# Fitting a nanobody to a helical face of an acyl carrier protein

An acyl carrier protein from Nocardiaceae posed a problem of mixed chemistry. The site was largely helical, with small alanines and a few larger hydrophobic residues set among aspartates and glutamines. A binder had to cover the nonpolar patches while accommodating the polar groups between them.

Target sequence: MATQFTLEDLRRILREGSGDSAGLDGDFAEIEFETLGYESLALLETTSRIKREFGVTLDDDAVVAATTPQQLVDLVNTALLADAQAP

Starting nanobody: QVQLQESGGGLVQAGSSLRLACAATGSITRFSLMGWYRQAPGKQRGMVAIIFSKGIPNYADSVKGRFTISRDNAKNTVYLQMNSLKPEDTATYYCHALSSNSSSSSDSYELYWGQGTQVTVSS

Predicted structure:
Amino acid sequence: MATQFTLEDLRRILREGSGDSAGLDGDFAEIEFETLGYESLALLETTSRIKREFGVTLDDDAVVAATTPQQLVDLVNTALLADAQAP
Amino acid sequence: QVQLQESGGGLVQAGSSLRLACAATGSITRFSLMGWYRQAPGKQRGMVAIIFSKGIPNYADSVKGRFTISRDNAKNTVYLQMNSLKPEDTATYYCHALSSNSSSSSDSYELYWGQGTQVTVSS
Repeated sequence: MATQFTLEDLRRILREGSGDSAGLDGDFAEIEFETLGYESLALLETTSRIKREFGVTLDDDAVVAATTPQQLVDLVNTALLADAQAP
Repeated sequence: QVQLQESGGGLVQAGSSLRLACAATGSITRFSLMGWYRQAPGKQRGMVAIIFSKGIPNYADSVKGRFTISRDNAKNTVYLQMNSLKPEDTATYYCHALSSNSSSSSDSYELYWGQGTQVTVSS
């Protein structure tokens, strides 16, 4: 199981599952998903892939609160670290 | 060294309110995300609420409409207002804070935890 989730992991998953955007080619961490062309349904599909690939527990409503790629990365890493520290 | 200290737990009757606080001290870094997890005996630790540095909150379904998370960035403190408490809210509540590296190519994250504060809700 991966020990962390990166912006590069997110870039890959967005391209593979929800389609490519020219905005993904550069520094996209603080560009809102809506500005990048990804809406809530696409983000839920992306999150489903993240949950399966990384084995992380994520609430779908928590994902909707992450409006930028950096926020989503932070959310996923919090969940990964918390899961790793489970009793 | 960063330390998180929770306060505000206790024993209350169902329907009561409590307010938890968690203050970060030590070598203070930028926390992109702070929040609360809880764990009841024999159960896995579960997310209760999180709040991003820009103040955007998120909640587990079981607490939506009853709990409110807020943060004071000047004091590096996160709060959890817990209203309409139920016996199923009984747990040890753990504050957490995520320190993130500002470099997008450096994937160094640290998750800090408090020692926990007990919340017990009797029926």

All structures were computed, and every statement about binding rests on a prediction rather than a measurement. Numbering is sequential along each chain, not by an antibody scheme. Mutations were always in the binder, and each variant was built on and compared with the current lead, initially the starting nanobody.

## Isoleucine 56 to leucine, aspartate 107 to glutamine, tyrosine 109 to leucine

In CDR2, Ile56 grazed target Ala65, Thr67 and Gln71. In CDR3, Asp107 made a backbone hydrogen bond to target Gln4 and lay against Thr6, while Tyr109 hydrogen-bonded to target Gln70 and covered Val73 and Asn77.

Predicted binding stayed level. Leu56 and Gln107 made only glancing contacts, but Leu109 packed against target Gln4 and Asn77, perhaps offsetting the lost hydrogen bonds.

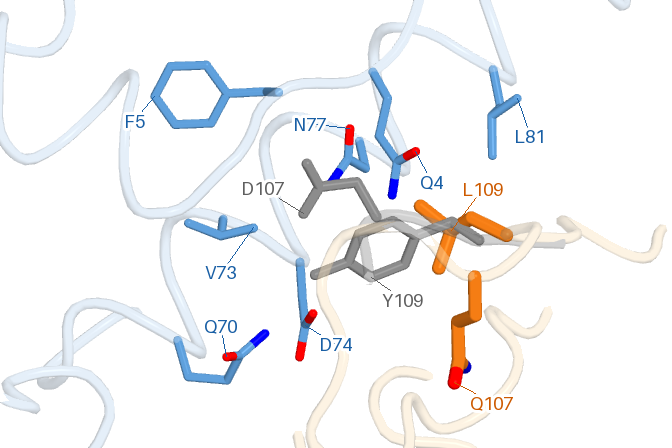
Tyrosine 109 to leucine and aspartate 107 to glutamine near target Gln4, Gln70 and Asn77, with old side chains gray, new ones orange and target residues blue. Only one of the repeated predictions is pictured each time, with dashes for its possible hydrogen bonds; a bond that most other predictions lack is treated as absent in the text.

## Phenylalanine 52 to glutamate, leucine 111 to glycine

Phe52 in CDR2 rested on target Ala65, Ala66 and Gln71, and Leu111 in CDR3 on target Thr78, Leu81 and Ala82.

These mutations greatly weakened modelled binding, leaving no reliable complex. Placing a charge against alanines and deleting a hydrophobic side chain could each have been costly.

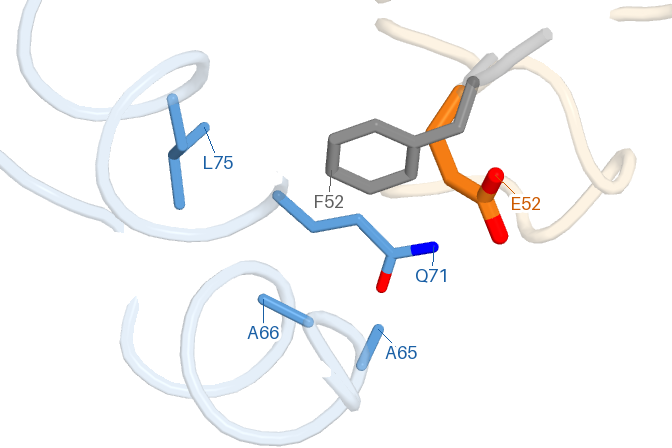
Phenylalanine 52 to glutamate beside target Ala65, Ala66 and Gln71.

## Aspartate 107 to glutamine

This mutation alone replaced the acid next to target Gln4 and Thr6.

Computed affinity was maintained. Gln107 lost the Thr6 contact but kept the backbone hydrogen bond to target Gln4, suggesting that the side chain mattered little.

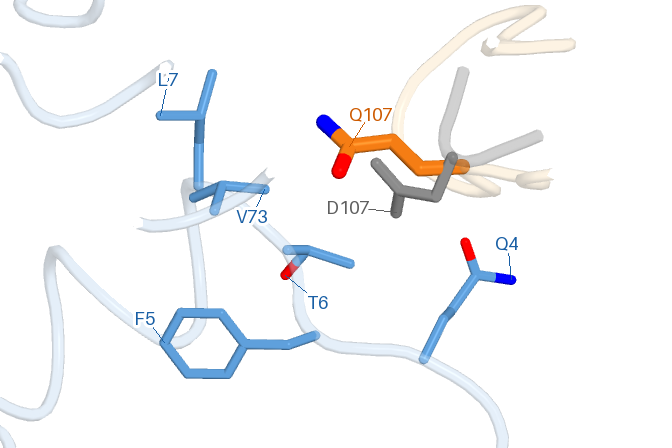
Aspartate 107 to glutamine beside target Gln4 and Thr6.

## Serine 32 to asparagine, leucine 98 to valine, aspartate 107 to glutamine

Ser32 in CDR1 hydrogen-bonded to target Asp74, which Leu98 in CDR3 also contacted. Asp107 adjoined target Gln4.

The combination was predicted to strongly disfavor complex formation, and no dependable pose emerged. Since Gln107 alone had been tolerated, the likelier cause was the larger Asn32, the shorter Val98, or both.

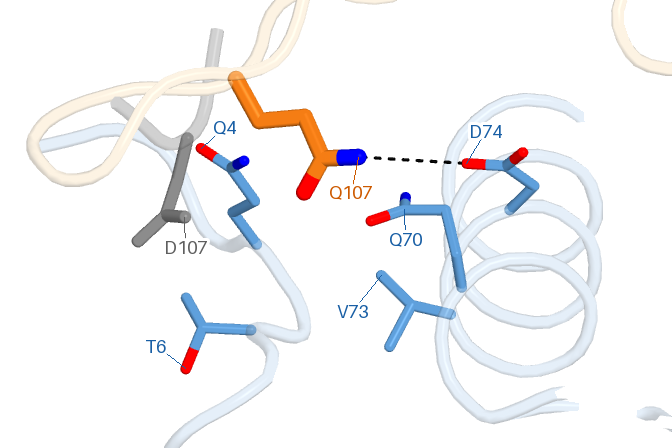
Aspartate 107 to glutamine near target Gln4 and Thr6.

## Phenylalanine 52 to serine

The ring of Phe52 covered target Ala65, Ala66 and Gln71.

Predicted binding dropped. Ser52 only brushed target Gln71, and target Asp61 lost its hydrogen bond from binder Asn58 and its salt bridge with binder Lys64. The ring apparently both buried the alanine patch and steadied neighboring contacts.

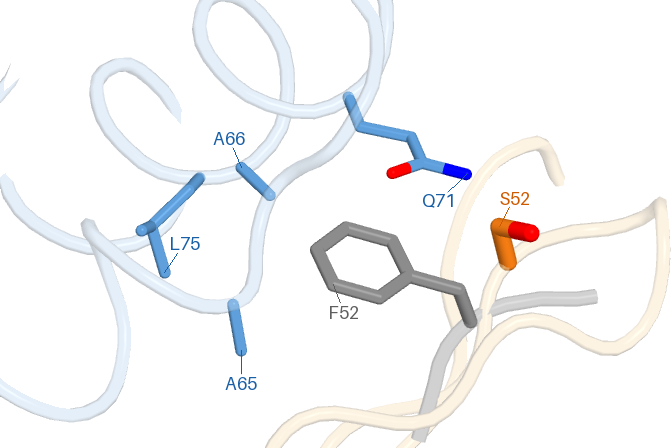
Phenylalanine 52 to serine beside target Ala65, Ala66 and Gln71.

## Tyrosine 109 to isoleucine, leucine 111 to phenylalanine

Tyr109 and Leu111 together lined the target helix from Gln70 to Ala82.

The pair sharply weakened computed binding, and the binder could not be placed with confidence. Leucine had been accepted at 109, so the bulk of Phe111 was suspect, although isoleucine's branching near the backbone might also have interfered.

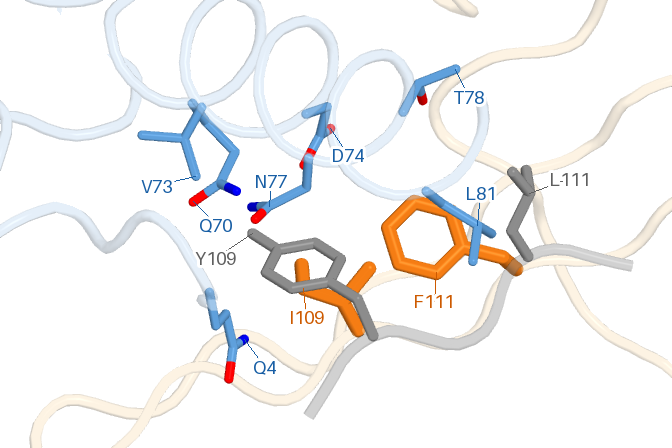
Tyrosine 109 to isoleucine and leucine 111 to phenylalanine along target Val73, Asn77, Thr78 and Leu81.

## Serine 100 to leucine

Ser100 in CDR3 made slight contact with target Asp74.

Modelled affinity held steady. Leu100 merely grazed target Gln70, and binder Tyr109 gained contact with target Asp74. A hydrocarbon side chain seemingly had little to offer these polar neighbors.

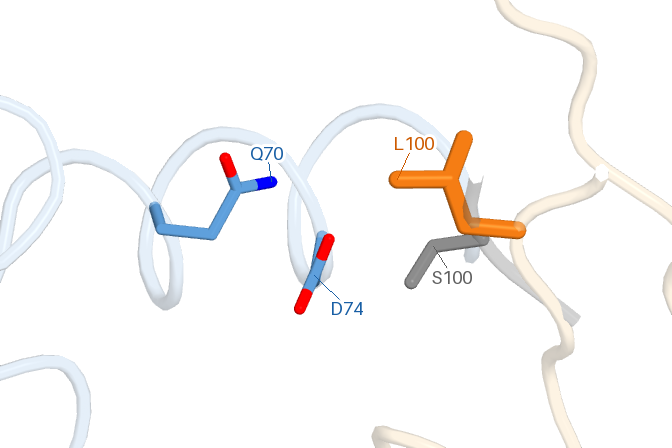
Serine 100 to leucine near target Gln70 and Asp74.

## Serine 32 to alanine, phenylalanine 52 to tyrosine, glutamate 110 to serine

Ser32 hydrogen-bonded to target Asp74, Phe52 covered the alanine patch, and Glu110 in CDR3 skimmed target Leu81.

Complex formation was predicted to be essentially unaffected. Ala32 packed against target Asp74, Tyr52 contacted target Gln71 and hydrogen-bonded to its backbone, and Ser110 remained marginal. The serine hydroxyl at 32 therefore seemed dispensable.

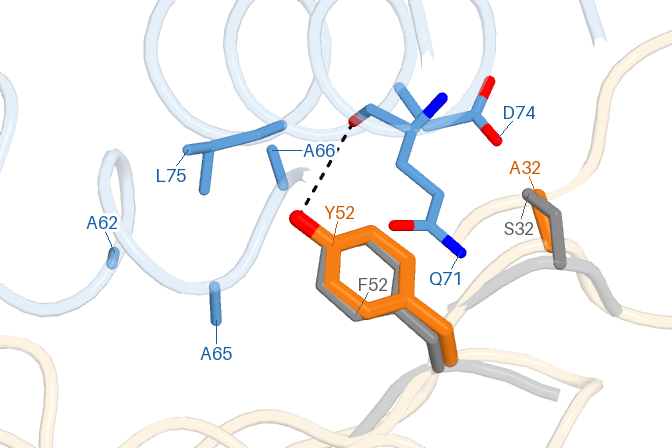
Phenylalanine 52 to tyrosine and serine 32 to alanine near target Ala65, Gln71 and Asp74.

## Serine 104 to asparagine

Ser104 in CDR3 had no persistent partner on the target.

Predicted binding stayed level. Asn104 found no partner either, as expected for a position outside the interface.

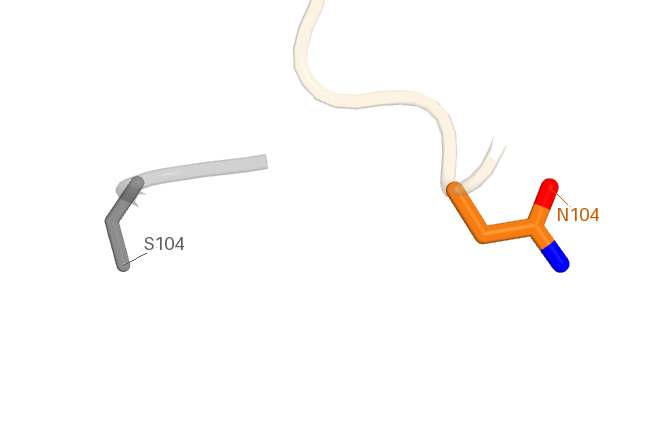
Serine 104 to asparagine, with the old binder overlaid on the new pose and no target residue close enough to draw.

## Phenylalanine 52 to serine, serine 100 to alanine, tyrosine 109 to histidine

Phe52 covered the alanine patch, Ser100 grazed target Asp74, and Tyr109 spanned target Gln70, Val73 and Asn77.

The mutations severely weakened modelled binding and gave no trustworthy pose. Ser52 had already been harmful alone, and the smaller, more polar His109 may have compounded the loss.

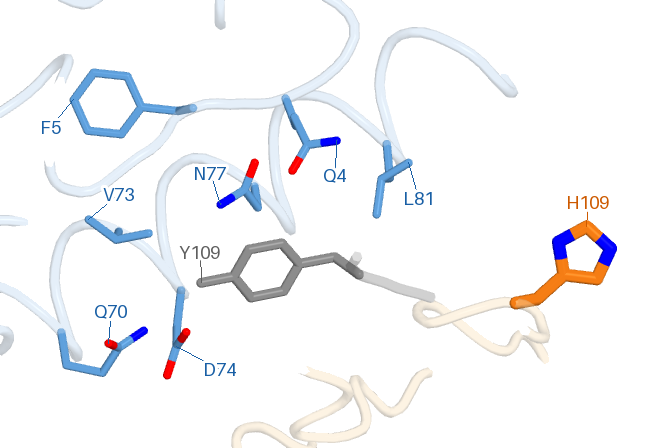
Tyrosine 109 to histidine, overlaid on the current lead's pose, near target Gln70, Val73 and Asn77.

## Lysine 54 to arginine, isoleucine 56 to phenylalanine, leucine 111 to phenylalanine

In CDR2, Lys54 brushed target Glu30 and Ile56 bordered the alanine patch. Leu111 sat against target Thr78, Leu81 and Ala82.

Computed affinity decreased steeply, again without a credible complex. Both variants containing Phe111 had fared this way, suggesting crowding, although that mutation was never isolated.

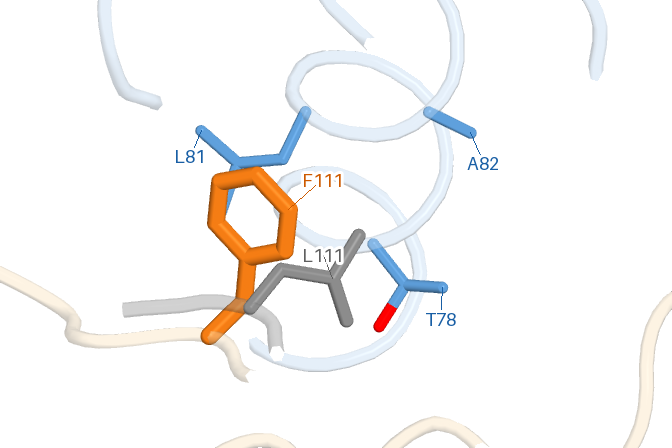
Leucine 111 to phenylalanine against target Thr78, Leu81 and Ala82.

## Tyrosine 59 to leucine, serine 100 to arginine

Tyr59 in CDR2 made no lasting target contact, and Ser100 only just reached target Asp74.

The pair was predicted to favor complex formation, and this variant became the current lead. Arg100 lay along target Gln70 and formed a salt bridge with Asp74, supplying a complementary charge that leucine had lacked. Leu59 only grazed target Asp61, but nearby binder Ile50 gained packing on target Ala62, so either mutation could have contributed.

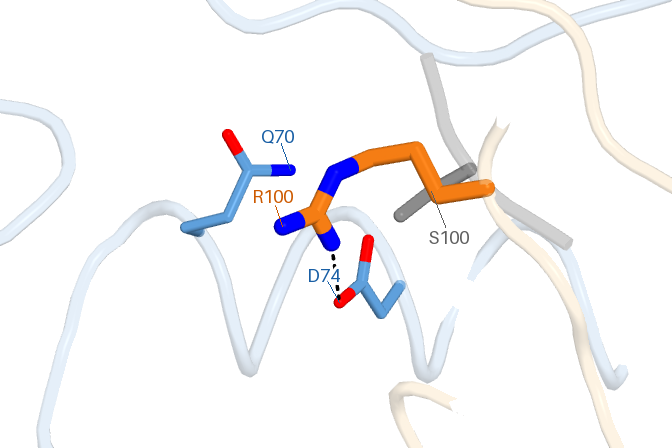
Serine 100 to arginine beside target Gln70 and Asp74.

## Asparagine 58 to alanine

Asn58 in CDR2 hydrogen-bonded to the backbone of target Asp61 and contacted that residue and Ala65.

Predicted binding rose, and Ala58 was carried forward. Its methyl group packed against target Ala62. Burying an amide costs its interactions with water, and the hydrogen bond may not have repaid that cost.

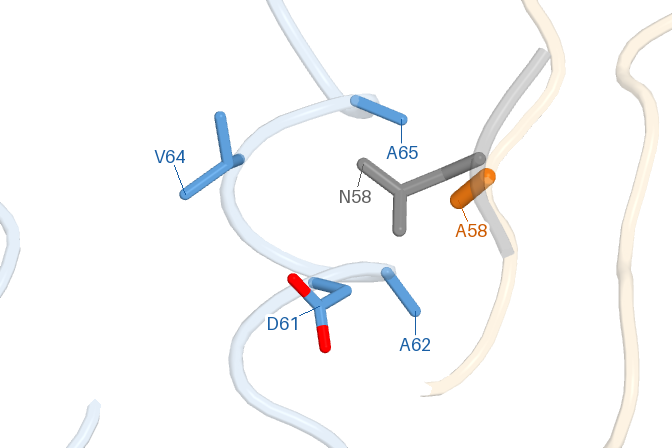
Asparagine 58 to alanine near target Asp61, Ala62 and Ala65.

## Phenylalanine 52 to tyrosine, arginine 100 to glutamine, tyrosine 109 to asparagine

Phe52 still covered the alanine patch, and Arg100 paired with target Asp74. Tyr109 now hydrogen-bonded to that aspartate and also touched target Gln4 and Asn77.

These mutations weakened modelled binding. Tyr52 retained the ring's packing and hydrogen-bonded to the backbone of target Ala62, but Gln100 disengaged and Asn109 kept only faint contacts. Stripping two partners from target Asp74 was the probable cause.

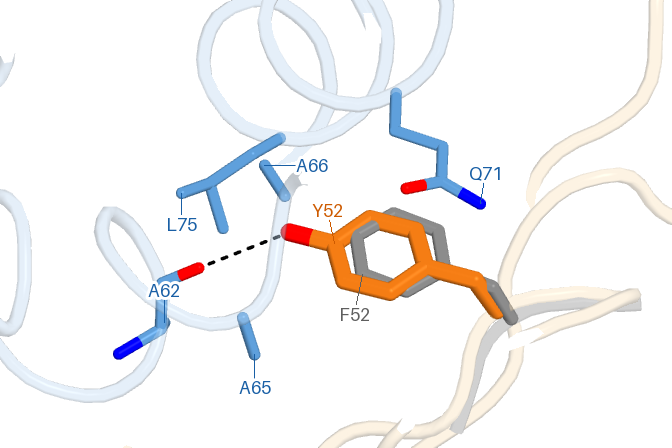
Phenylalanine 52 to tyrosine near target Ala62, Ala65, Ala66 and Gln71.

## Serine 32 to alanine, leucine 33 to isoleucine, histidine 96 to isoleucine

In CDR1, Ser32 by now only brushed target Asp74, and Leu33 lay against target Leu75 and Thr78. His96 in CDR3 grazed target Thr78.

Computed affinity increased, and all three mutations entered the current lead. Ala32 packed on target Asp74 and Ile33 on both Asp74 and Leu75, while Ile96 remained peripheral. Framework residues Tyr37 and Met47 gained contacts with target Ala82 and Ala62, respectively. The whole face may have seated more closely, but no single mutation could be credited.

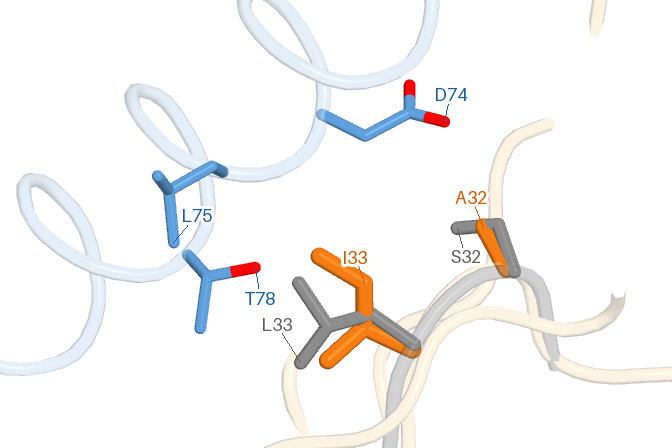
Leucine 33 to isoleucine and serine 32 to alanine near target Asp74, Leu75 and Thr78.

## Isoleucine 50 to threonine, arginine 100 to leucine

Ile50 in CDR2 lightly touched target Ala62 and Leu75. Arg100 contacted target Gln70 and formed its salt bridge with Asp74.

The pair was predicted to disfavor complex formation. Thr50 only skimmed target Leu75, Leu100 only skimmed Gln70, and binder Met47 lost target Ala62. The missing salt bridge probably mattered, though reduced nonpolar packing may have shared the blame.

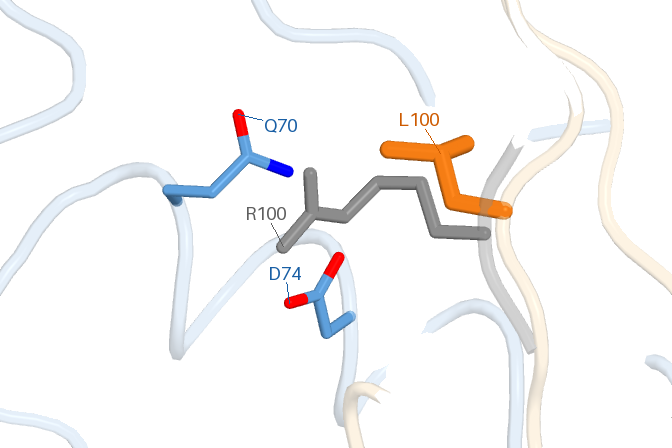
Arginine 100 to leucine beside target Gln70 and Asp74.

## What the predictions favored at this site

The best design carried Ala32, Ile33, Ala58, Leu59, Ile96 and Arg100. Its modelled interface was confident, and its predicted binding far exceeded that of the starting nanobody.

Final sequence: QVQLQESGGGLVQAGSSLRLACAATGSITRFAIMGWYRQAPGKQRGMVAIIFSKGIPALADSVKGRFTISRDNAKNTVYLQMNSLKPEDTATYYCIALSRNSSSSSDSYELYWGQGTQVTVSS

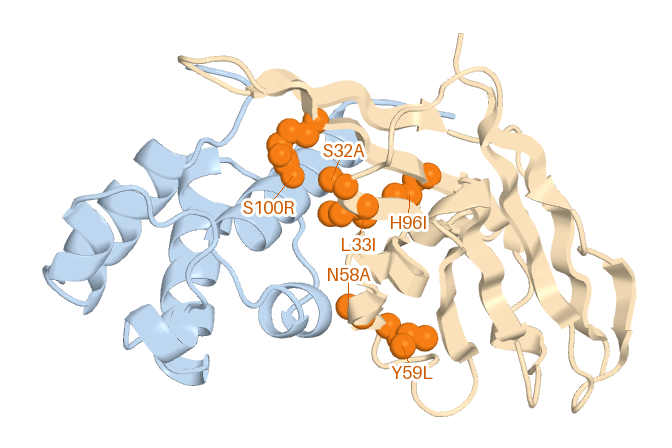
The final complex, with the target pale blue, the binder pale orange and the mutated side chains as orange spheres.

The predictions favored surrounding target Asp74 with a positive charge at binder position 100, tyrosine at 109 and aliphatic side chains at 32, 33 and 98. The target's Ala62, Ala65 and Ala66 suited an aromatic ring at binder position 52 and a small nonpolar residue at 58. Target Leu81 and Ala82 were covered by binder Leu111, flanked by the untested framework residues Tyr37 and Trp113. Binder positions 104 and 107 tolerated conservative changes.

The clearest mutation to avoid was shrinking the ring at 52 to serine. On evidence from combined mutations only, the predictions also argued against glutamate at 52, glycine or phenylalanine at 111, asparagine at 32 together with valine at 98, and giving up the arginine at 100.